Researcher: The target is a bacterial DUF4160 domain-containing protein: MPTILNINGFRFVIWPSDHEPPHVHVFKGKGEAKVYIGSGEMAPSFVLIHDLTKREARQIWDIVAEHQNQLLNAWEGIHGNLDN

The starting nanobody is: QVQLQESGGGLVQAGGSLRLSCVASGRSISDDRVVWFRQAPGKERKFVAAIGNRATAYAESVKGRFTISRDNAKNTVHLQMNSLKPEDTAVYYCHSMDFETLEQYWGKGTQVTVSS

Modelled complex:
Amino acid sequence: MPTILNINGFRFVIWPSDHEPPHVHVFKGKGEAKVYIGSGEMAPSFVLIHDLTKREARQIWDIVAEHQNQLLNAWEGIHGNLDN
Amino acid sequence: QVQLQESGGGLVQAGGSLRLSCVASGRSISDDRVVWFRQAPGKERKFVAAIGNRATAYAESVKGRFTISRDNAKNTVHLQMNSLKPEDTAVYYCHSMDFETLEQYWGKGTQVTVSS
């Protein structure tokens, strides 16, 4: 799975997906999160968080918000706007 | 018992400004994702602005006009609304989500009415 972003030890990965809104998987050590990327019509939102601290979750949200356009472009390159 | 309370709504002429506040009691929201939503009569609730730790996100329709900020010392999030338009008329709701548990909390809303 190609890494889209690698920041502060967090790996942001976009998987081929079914009928969900644009989302990114984030990994650090044993920690994992799934985050809806959001858009001009939706804020970034956690779907799940496992084995990440509150501080790490805050960092992930900020990174997704700051890189939203890059992540959406990567999603679209992989999925062709299937869920828009 | 956790409560979110919005204030600062009212009637304003187009082009005017309002500053909304969302104050929390019962827990700290300094570690929450906080979002303003709005709902016009007969419409679905729509995203307006969000703030995480430091980063912000805005609905396209409000970019450049609205600014979300947080004051953790007062357990409060603000929405500064400038250059108001009649289409900004709605009830504005504050929403928070705990980054650790994903528990969500809603305020009761504050009315904003923008006359032409």

Modeller: All structures and outcomes here are computed predictions, not measurements.

Researcher: Numbering each chain sequentially, what does threonine in place of the binder's Ala57, in CDR2, do?

Modeller: The calculation favors it. Alanine only grazes target Pro44, whereas threonine rests against both Pro44 and Ala65, probably filling a small gap. This design becomes the reference for further mutations.

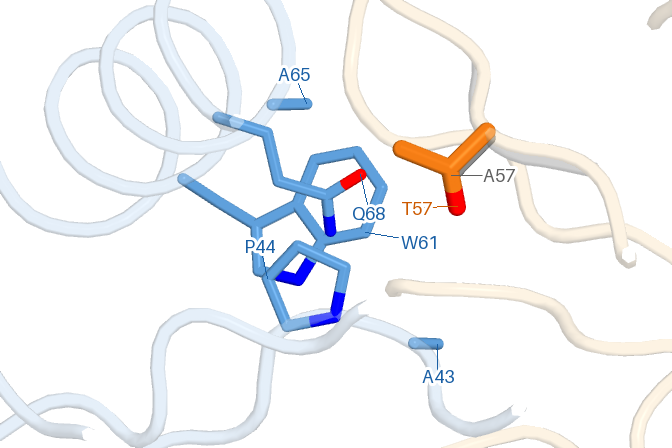
Threonine in place of Ala57 near target Pro44 and Ala65, with the old side chain gray, the new orange and target residues blue. Only one of the repeated predictions is pictured each time, with dashes for its possible hydrogen bonds; the text follows the consensus of the predictions, so the two can differ.

Researcher: And proline in place of Ser30, in CDR1?

Modeller: It is strongly disfavored. Serine merely brushes target Arg58, yet the variant has no reliably predicted pose. The contacts don't explain this; proline may distort the loop.

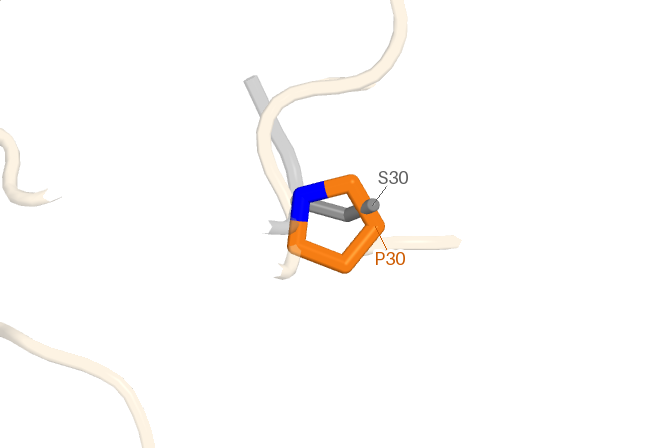
Proline in place of Ser30, overlaid on the reference pose.

Researcher: What about phenylalanine in place of Arg54 in CDR2, with valine in place of Phe99 in CDR3?

Modeller: The predicted effect is strongly negative, leaving the binder's placement uncertain. In the reference, Arg54 forms salt bridges with target Asp62 and Glu66, while Phe99 nestles among target Phe46, Ala57, Arg58 and Trp61. Either mutation could be responsible.

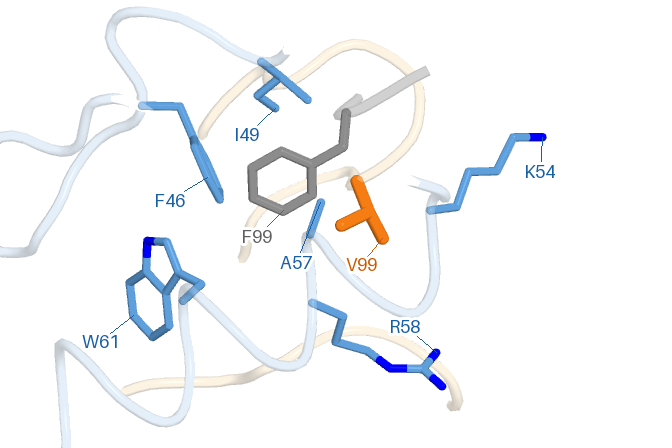
Valine in place of Phe99, with target Phe46, Ala57, Arg58 and Trp61.

Researcher: Glutamine in place of Glu100, in CDR3?

Modeller: The calculation strongly disfavors it and finds no dependable pose. Glu100 lies against target Lys54. Glutamine is similar in size but neutral, so negative charge beside that lysine may matter.

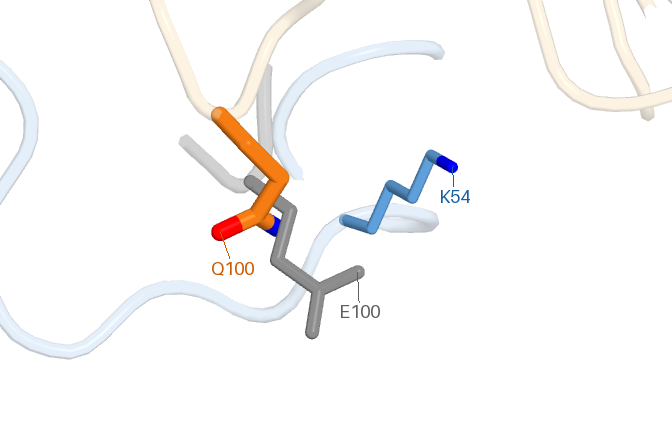
Glutamine in place of Glu100, beside target Lys54.

Researcher: How about glutamate in place of Asp31 in CDR1, plus threonine in place of Arg54?

Modeller: The predicted effect is positive, and both enter the reference. The longer glutamate shifts its salt bridge from target Arg58 to Lys54, still touching Arg58. Thr54 gives up arginine's salt bridges but keeps the backbone hydrogen bond to target Asp62 and adds another hydrogen bond to it. Neither mutation can be credited alone.

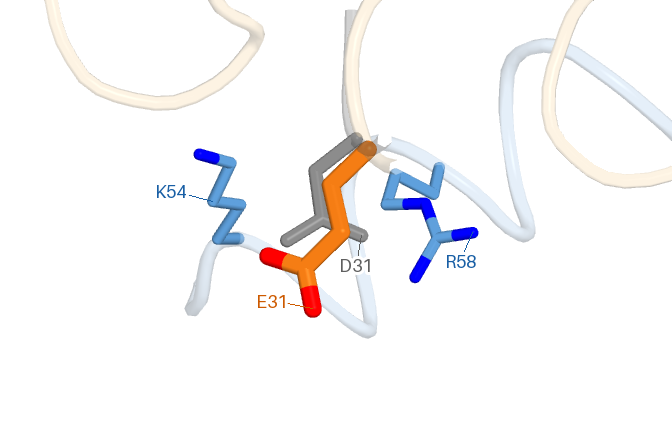
Glutamate in place of Asp31, with target Lys54 and Arg58.

Researcher: Asparagine in place of Asp98, in CDR3?

Modeller: This design is heavily disfavored and cannot be placed with confidence. Asp98 makes a salt bridge with target Lys54, which a neutral amide cannot. Again, the loop's charge may be important.

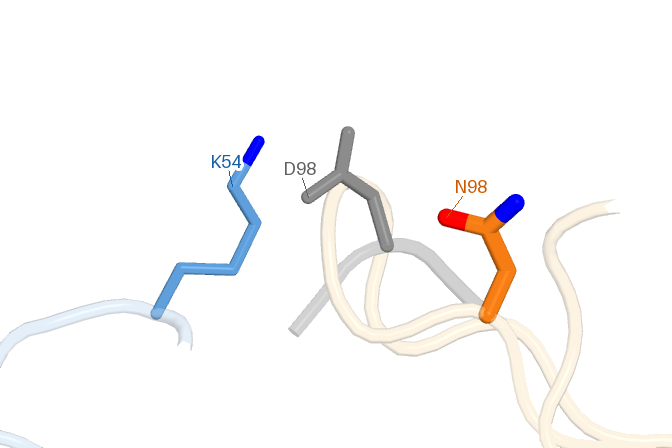
Asparagine in place of Asp98, beside target Lys54.

Researcher: Staying in CDR3, isoleucine in place of Phe99 and phenylalanine in place of Leu102?

Modeller: Together they have a large negative predicted effect. Phe99's ring, seated against target Phe46 and Trp61, gives way to a branched chain, while Leu102, touching target Ile49, becomes bulkier. No trustworthy pose emerges, and this design cannot separate the two.

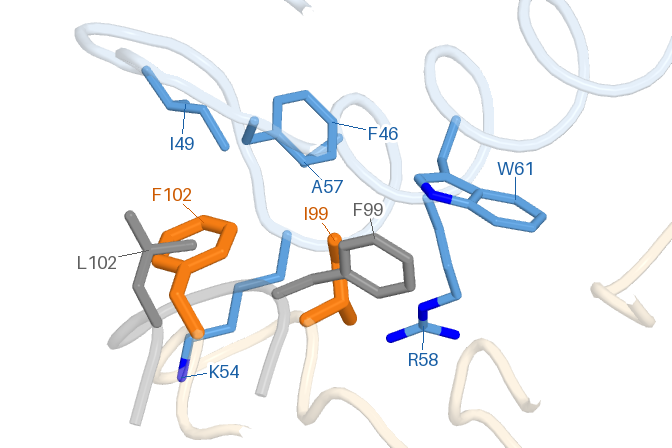
Isoleucine in place of Phe99 and phenylalanine in place of Leu102, with target Phe46, Ile49 and Trp61.

Researcher: Alanine in place of Arg33 in CDR1, with serine in place of Thr57?

Modeller: The calculation disfavors the pair. Ala33 still touches target Trp61 but lacks arginine's hydrogen bonds to target Ser45 and the Pro44 backbone. Ser57 loses threonine's contact with Pro44, and binder Glu31 trades its salt bridge with target Lys54 for simple packing. The cost could be shared.

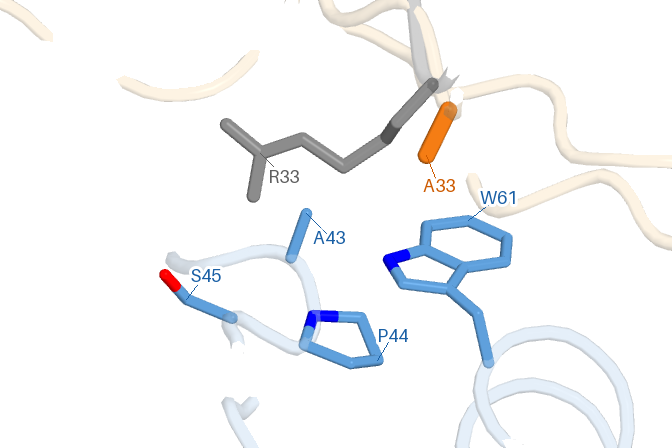
Alanine in place of Arg33, with target Pro44, Ser45 and Trp61.

Researcher: And leucine in place of Arg33?

Modeller: It is favored by the calculation and joins the reference. The same hydrogen bonds disappear, so they seem dispensable. Leucine stays against target Trp61, where a sizeable nonpolar side chain plausibly suits the ring. Binder Glu31 also gains packing with target Lys54 and a backbone hydrogen bond to Arg58.

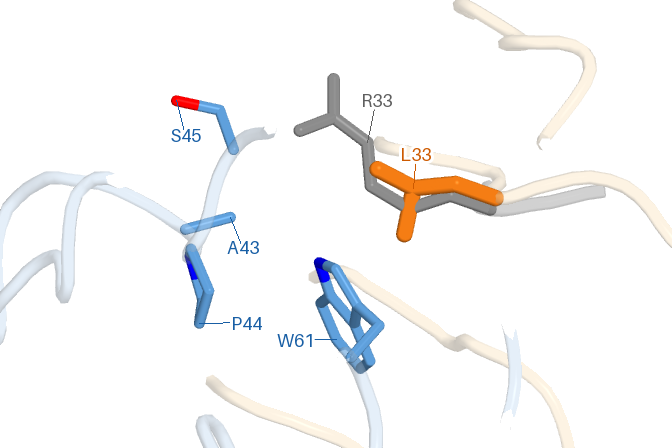
Leucine in place of Arg33, with target Pro44, Ser45 and Trp61.

Researcher: Methionine in place of Leu102?

Modeller: The predicted effect is about neutral, so leucine stays. Both hydrophobic side chains lie against target Phe46 and Ile49.

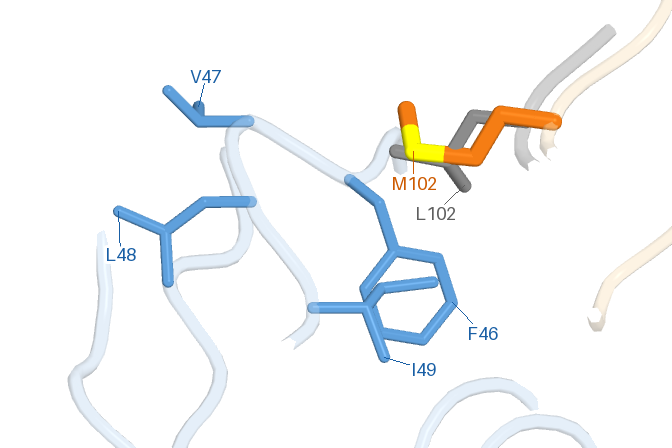
Methionine in place of Leu102, with target Phe46 and Ile49.

Researcher: What of glutamine in place of Leu33, with lysine in place of Asn53 in CDR2?

Modeller: That combination is disfavored. Gln33 still meets target Trp61, though it is more polar. Lys53 keeps the backbone hydrogen bond to target Asp62 but loses asparagine's hydrogen bond and packing with Arg58, perhaps through charge repulsion. Binder Glu31 loses its hold on target Lys54, and new contacts, including a salt bridge from binder Asp32 to target Arg58, apparently don't compensate.

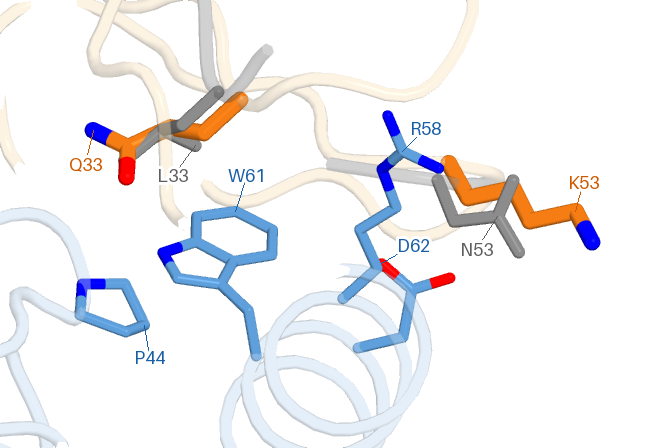
Glutamine in place of Leu33 and lysine in place of Asn53, with target Arg58, Trp61 and Asp62.

Researcher: Arginine in place of Ser30, and valine in place of Leu33?

Modeller: The predicted effect is negative. Arg30 finds no lasting partner, while the shorter valine still reaches target Trp61. However, binder Phe99 loses contact with that tryptophan, and binder Glu31 and Asn53 lose hydrogen bonds to target Arg58. Which mutation causes this is unclear.

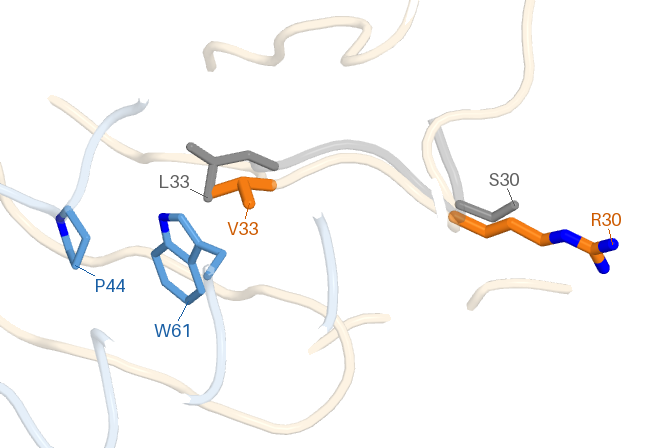
Valine in place of Leu33 and arginine in place of Ser30, with target Pro44 and Trp61.

Researcher: Asparagine in place of Phe99?

Modeller: The calculation disfavors it strongly. Asparagine touches target Phe46 and Ala57 but no longer Arg58 or Trp61, and binder Glu31 loses interactions with target Lys54 and Arg58. A small polar amide probably suits this largely nonpolar pocket poorly.

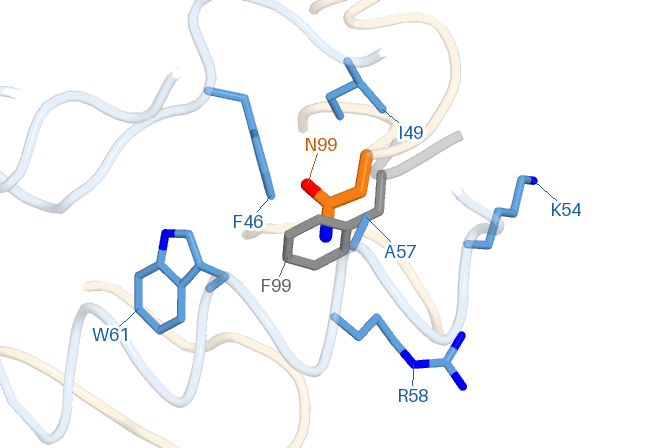
Asparagine in place of Phe99, with target Phe46, Ala57, Arg58 and Trp61.

Researcher: Serine in place of Thr54?

Modeller: The calculation has no real preference, and threonine remains. Serine preserves the hydrogen bonds to target Asp62, suggesting that threonine's methyl group adds little.

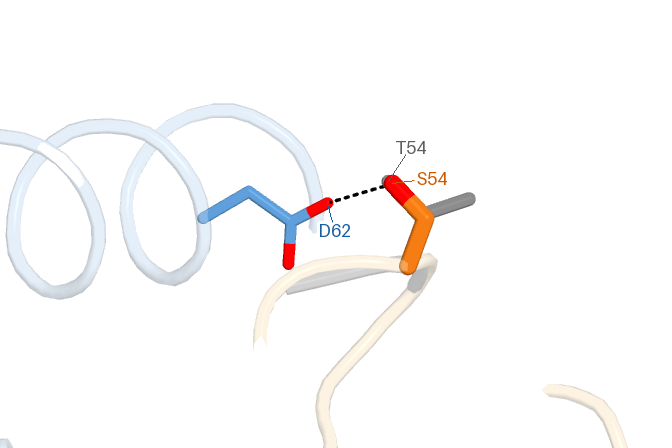
Serine in place of Thr54, beside target Asp62.

Researcher: Phenylalanine in place of Leu102, by itself?

Modeller: Its predicted effect is essentially neutral, leaving the reference unchanged. The ring contacts target Phe46 and Ile49 as leucine does. That points to Ile99 as the problem in the earlier pair, although the reference has since changed.

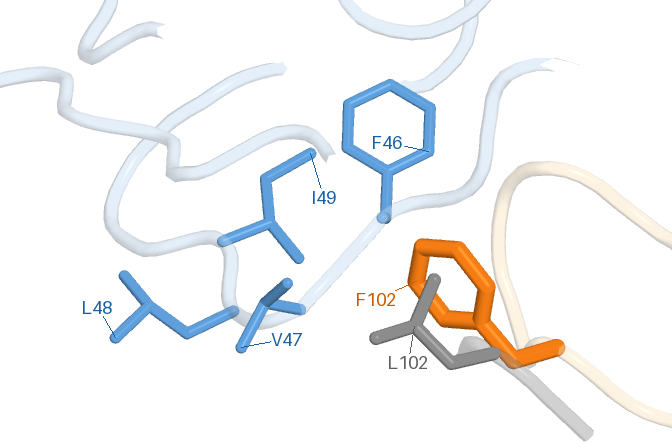
Phenylalanine in place of Leu102, with target Phe46 and Ile49.

Researcher: Alanine in place of Phe99?

Modeller: It is disfavored by the calculation. Alanine only skims the pocket the ring filled. Binder Leu33 now reaches target Phe46, but binder Glu31 loses its salt bridge to target Lys54. The penalty is milder than asparagine's, perhaps because a gap costs less than a buried amide.

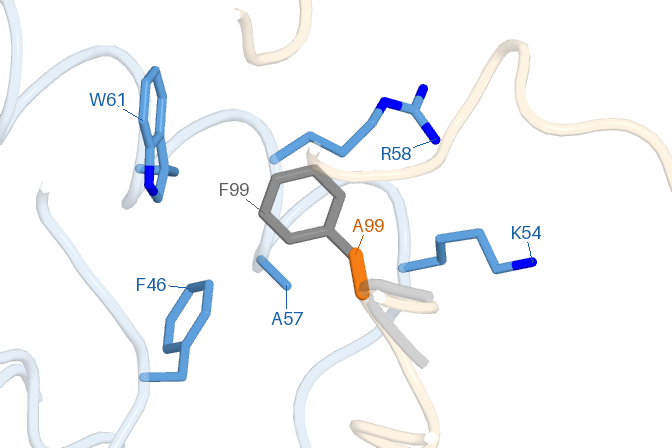
Alanine in place of Phe99, with target Phe46, Ala57, Arg58 and Trp61.

Researcher: Isoleucine in place of Asp98, with tryptophan in place of Phe99?

Modeller: Here the predicted effect is negative. Tryptophan keeps phenylalanine's partners and adds target Lys54, which also gains a salt bridge from binder Glu100. Asp98 only grazes that lysine in this reference, and isoleucine makes no consistent contact. These contacts don't explain the result; lost charge or extra bulk might.

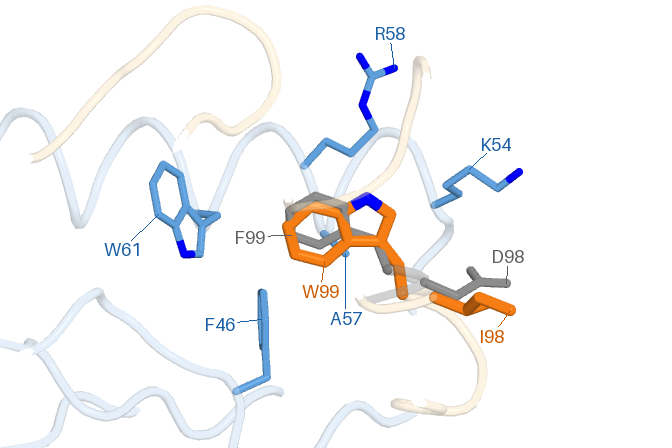
Tryptophan in place of Phe99 and isoleucine in place of Asp98, with target Phe46, Lys54 and Trp61.

Researcher: Proline in place of Thr57?

Modeller: It is neither favored nor disfavored, so threonine stays. Proline keeps the contact with target Ala65 and adds Trp61, without evident benefit.

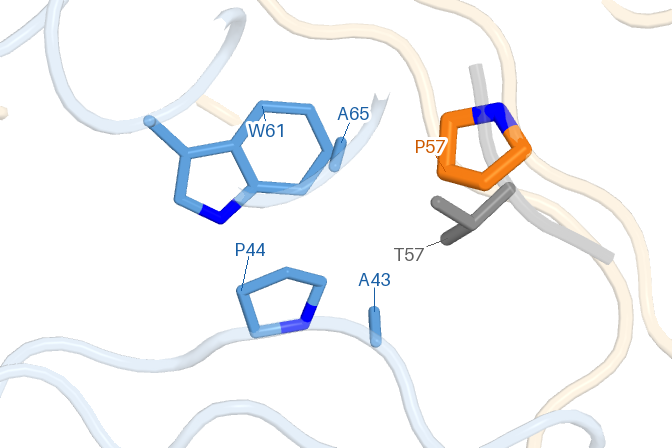
Proline in place of Thr57, with target Trp61 and Ala65.

Researcher: Which design comes out best overall?

Modeller: The one with glutamate in place of Asp31, leucine in place of Arg33, and threonine in place of both Arg54 and Ala57. The calculation strongly favors it over the start and is confident of its interface: QVQLQESGGGLVQAGGSLRLSCVASGRSISEDLVVWFRQAPGKERKFVAAIGNTATTYAESVKGRFTISRDNAKNTVHLQMNSLKPEDTAVYYCHSMDFETLEQYWGKGTQVTVSS

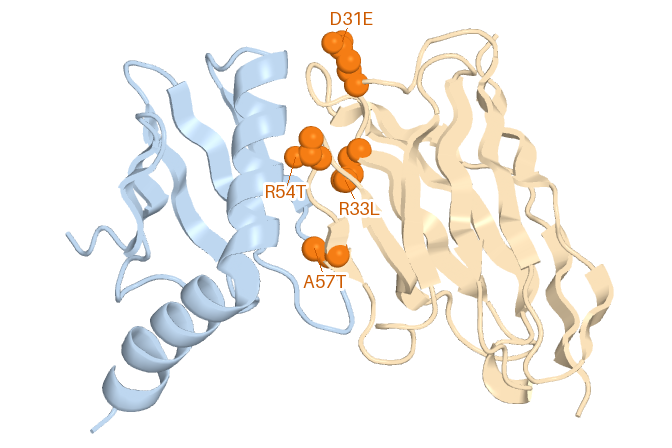
The final complex, with the target pale blue, the binder pale orange and side chains differing from the start as orange spheres.

Researcher: What does this target want from a binder?

Modeller: The predictions favor a nonpolar center: binder Phe99 among target Phe46, Ala57, Arg58 and Trp61, with binder Leu33 also on Trp61. Leucine, methionine or phenylalanine serves at binder position 102, and threonine or proline at 57.

Around that center, they favor acidic binder residues: Glu31 facing target Lys54 and Arg58, and Asp98 and Glu100 near that lysine. Binder Asn53 hydrogen-bonds to target Arg58, and threonine or serine at binder position 54 to target Asp62. Framework Phe47 and Glu60 contact the target loop from Gly40 to Ala43, though no mutation tests them.

The predictions argue against proline at binder position 30, neutralizing 98 or 100, and small or polar side chains at 99.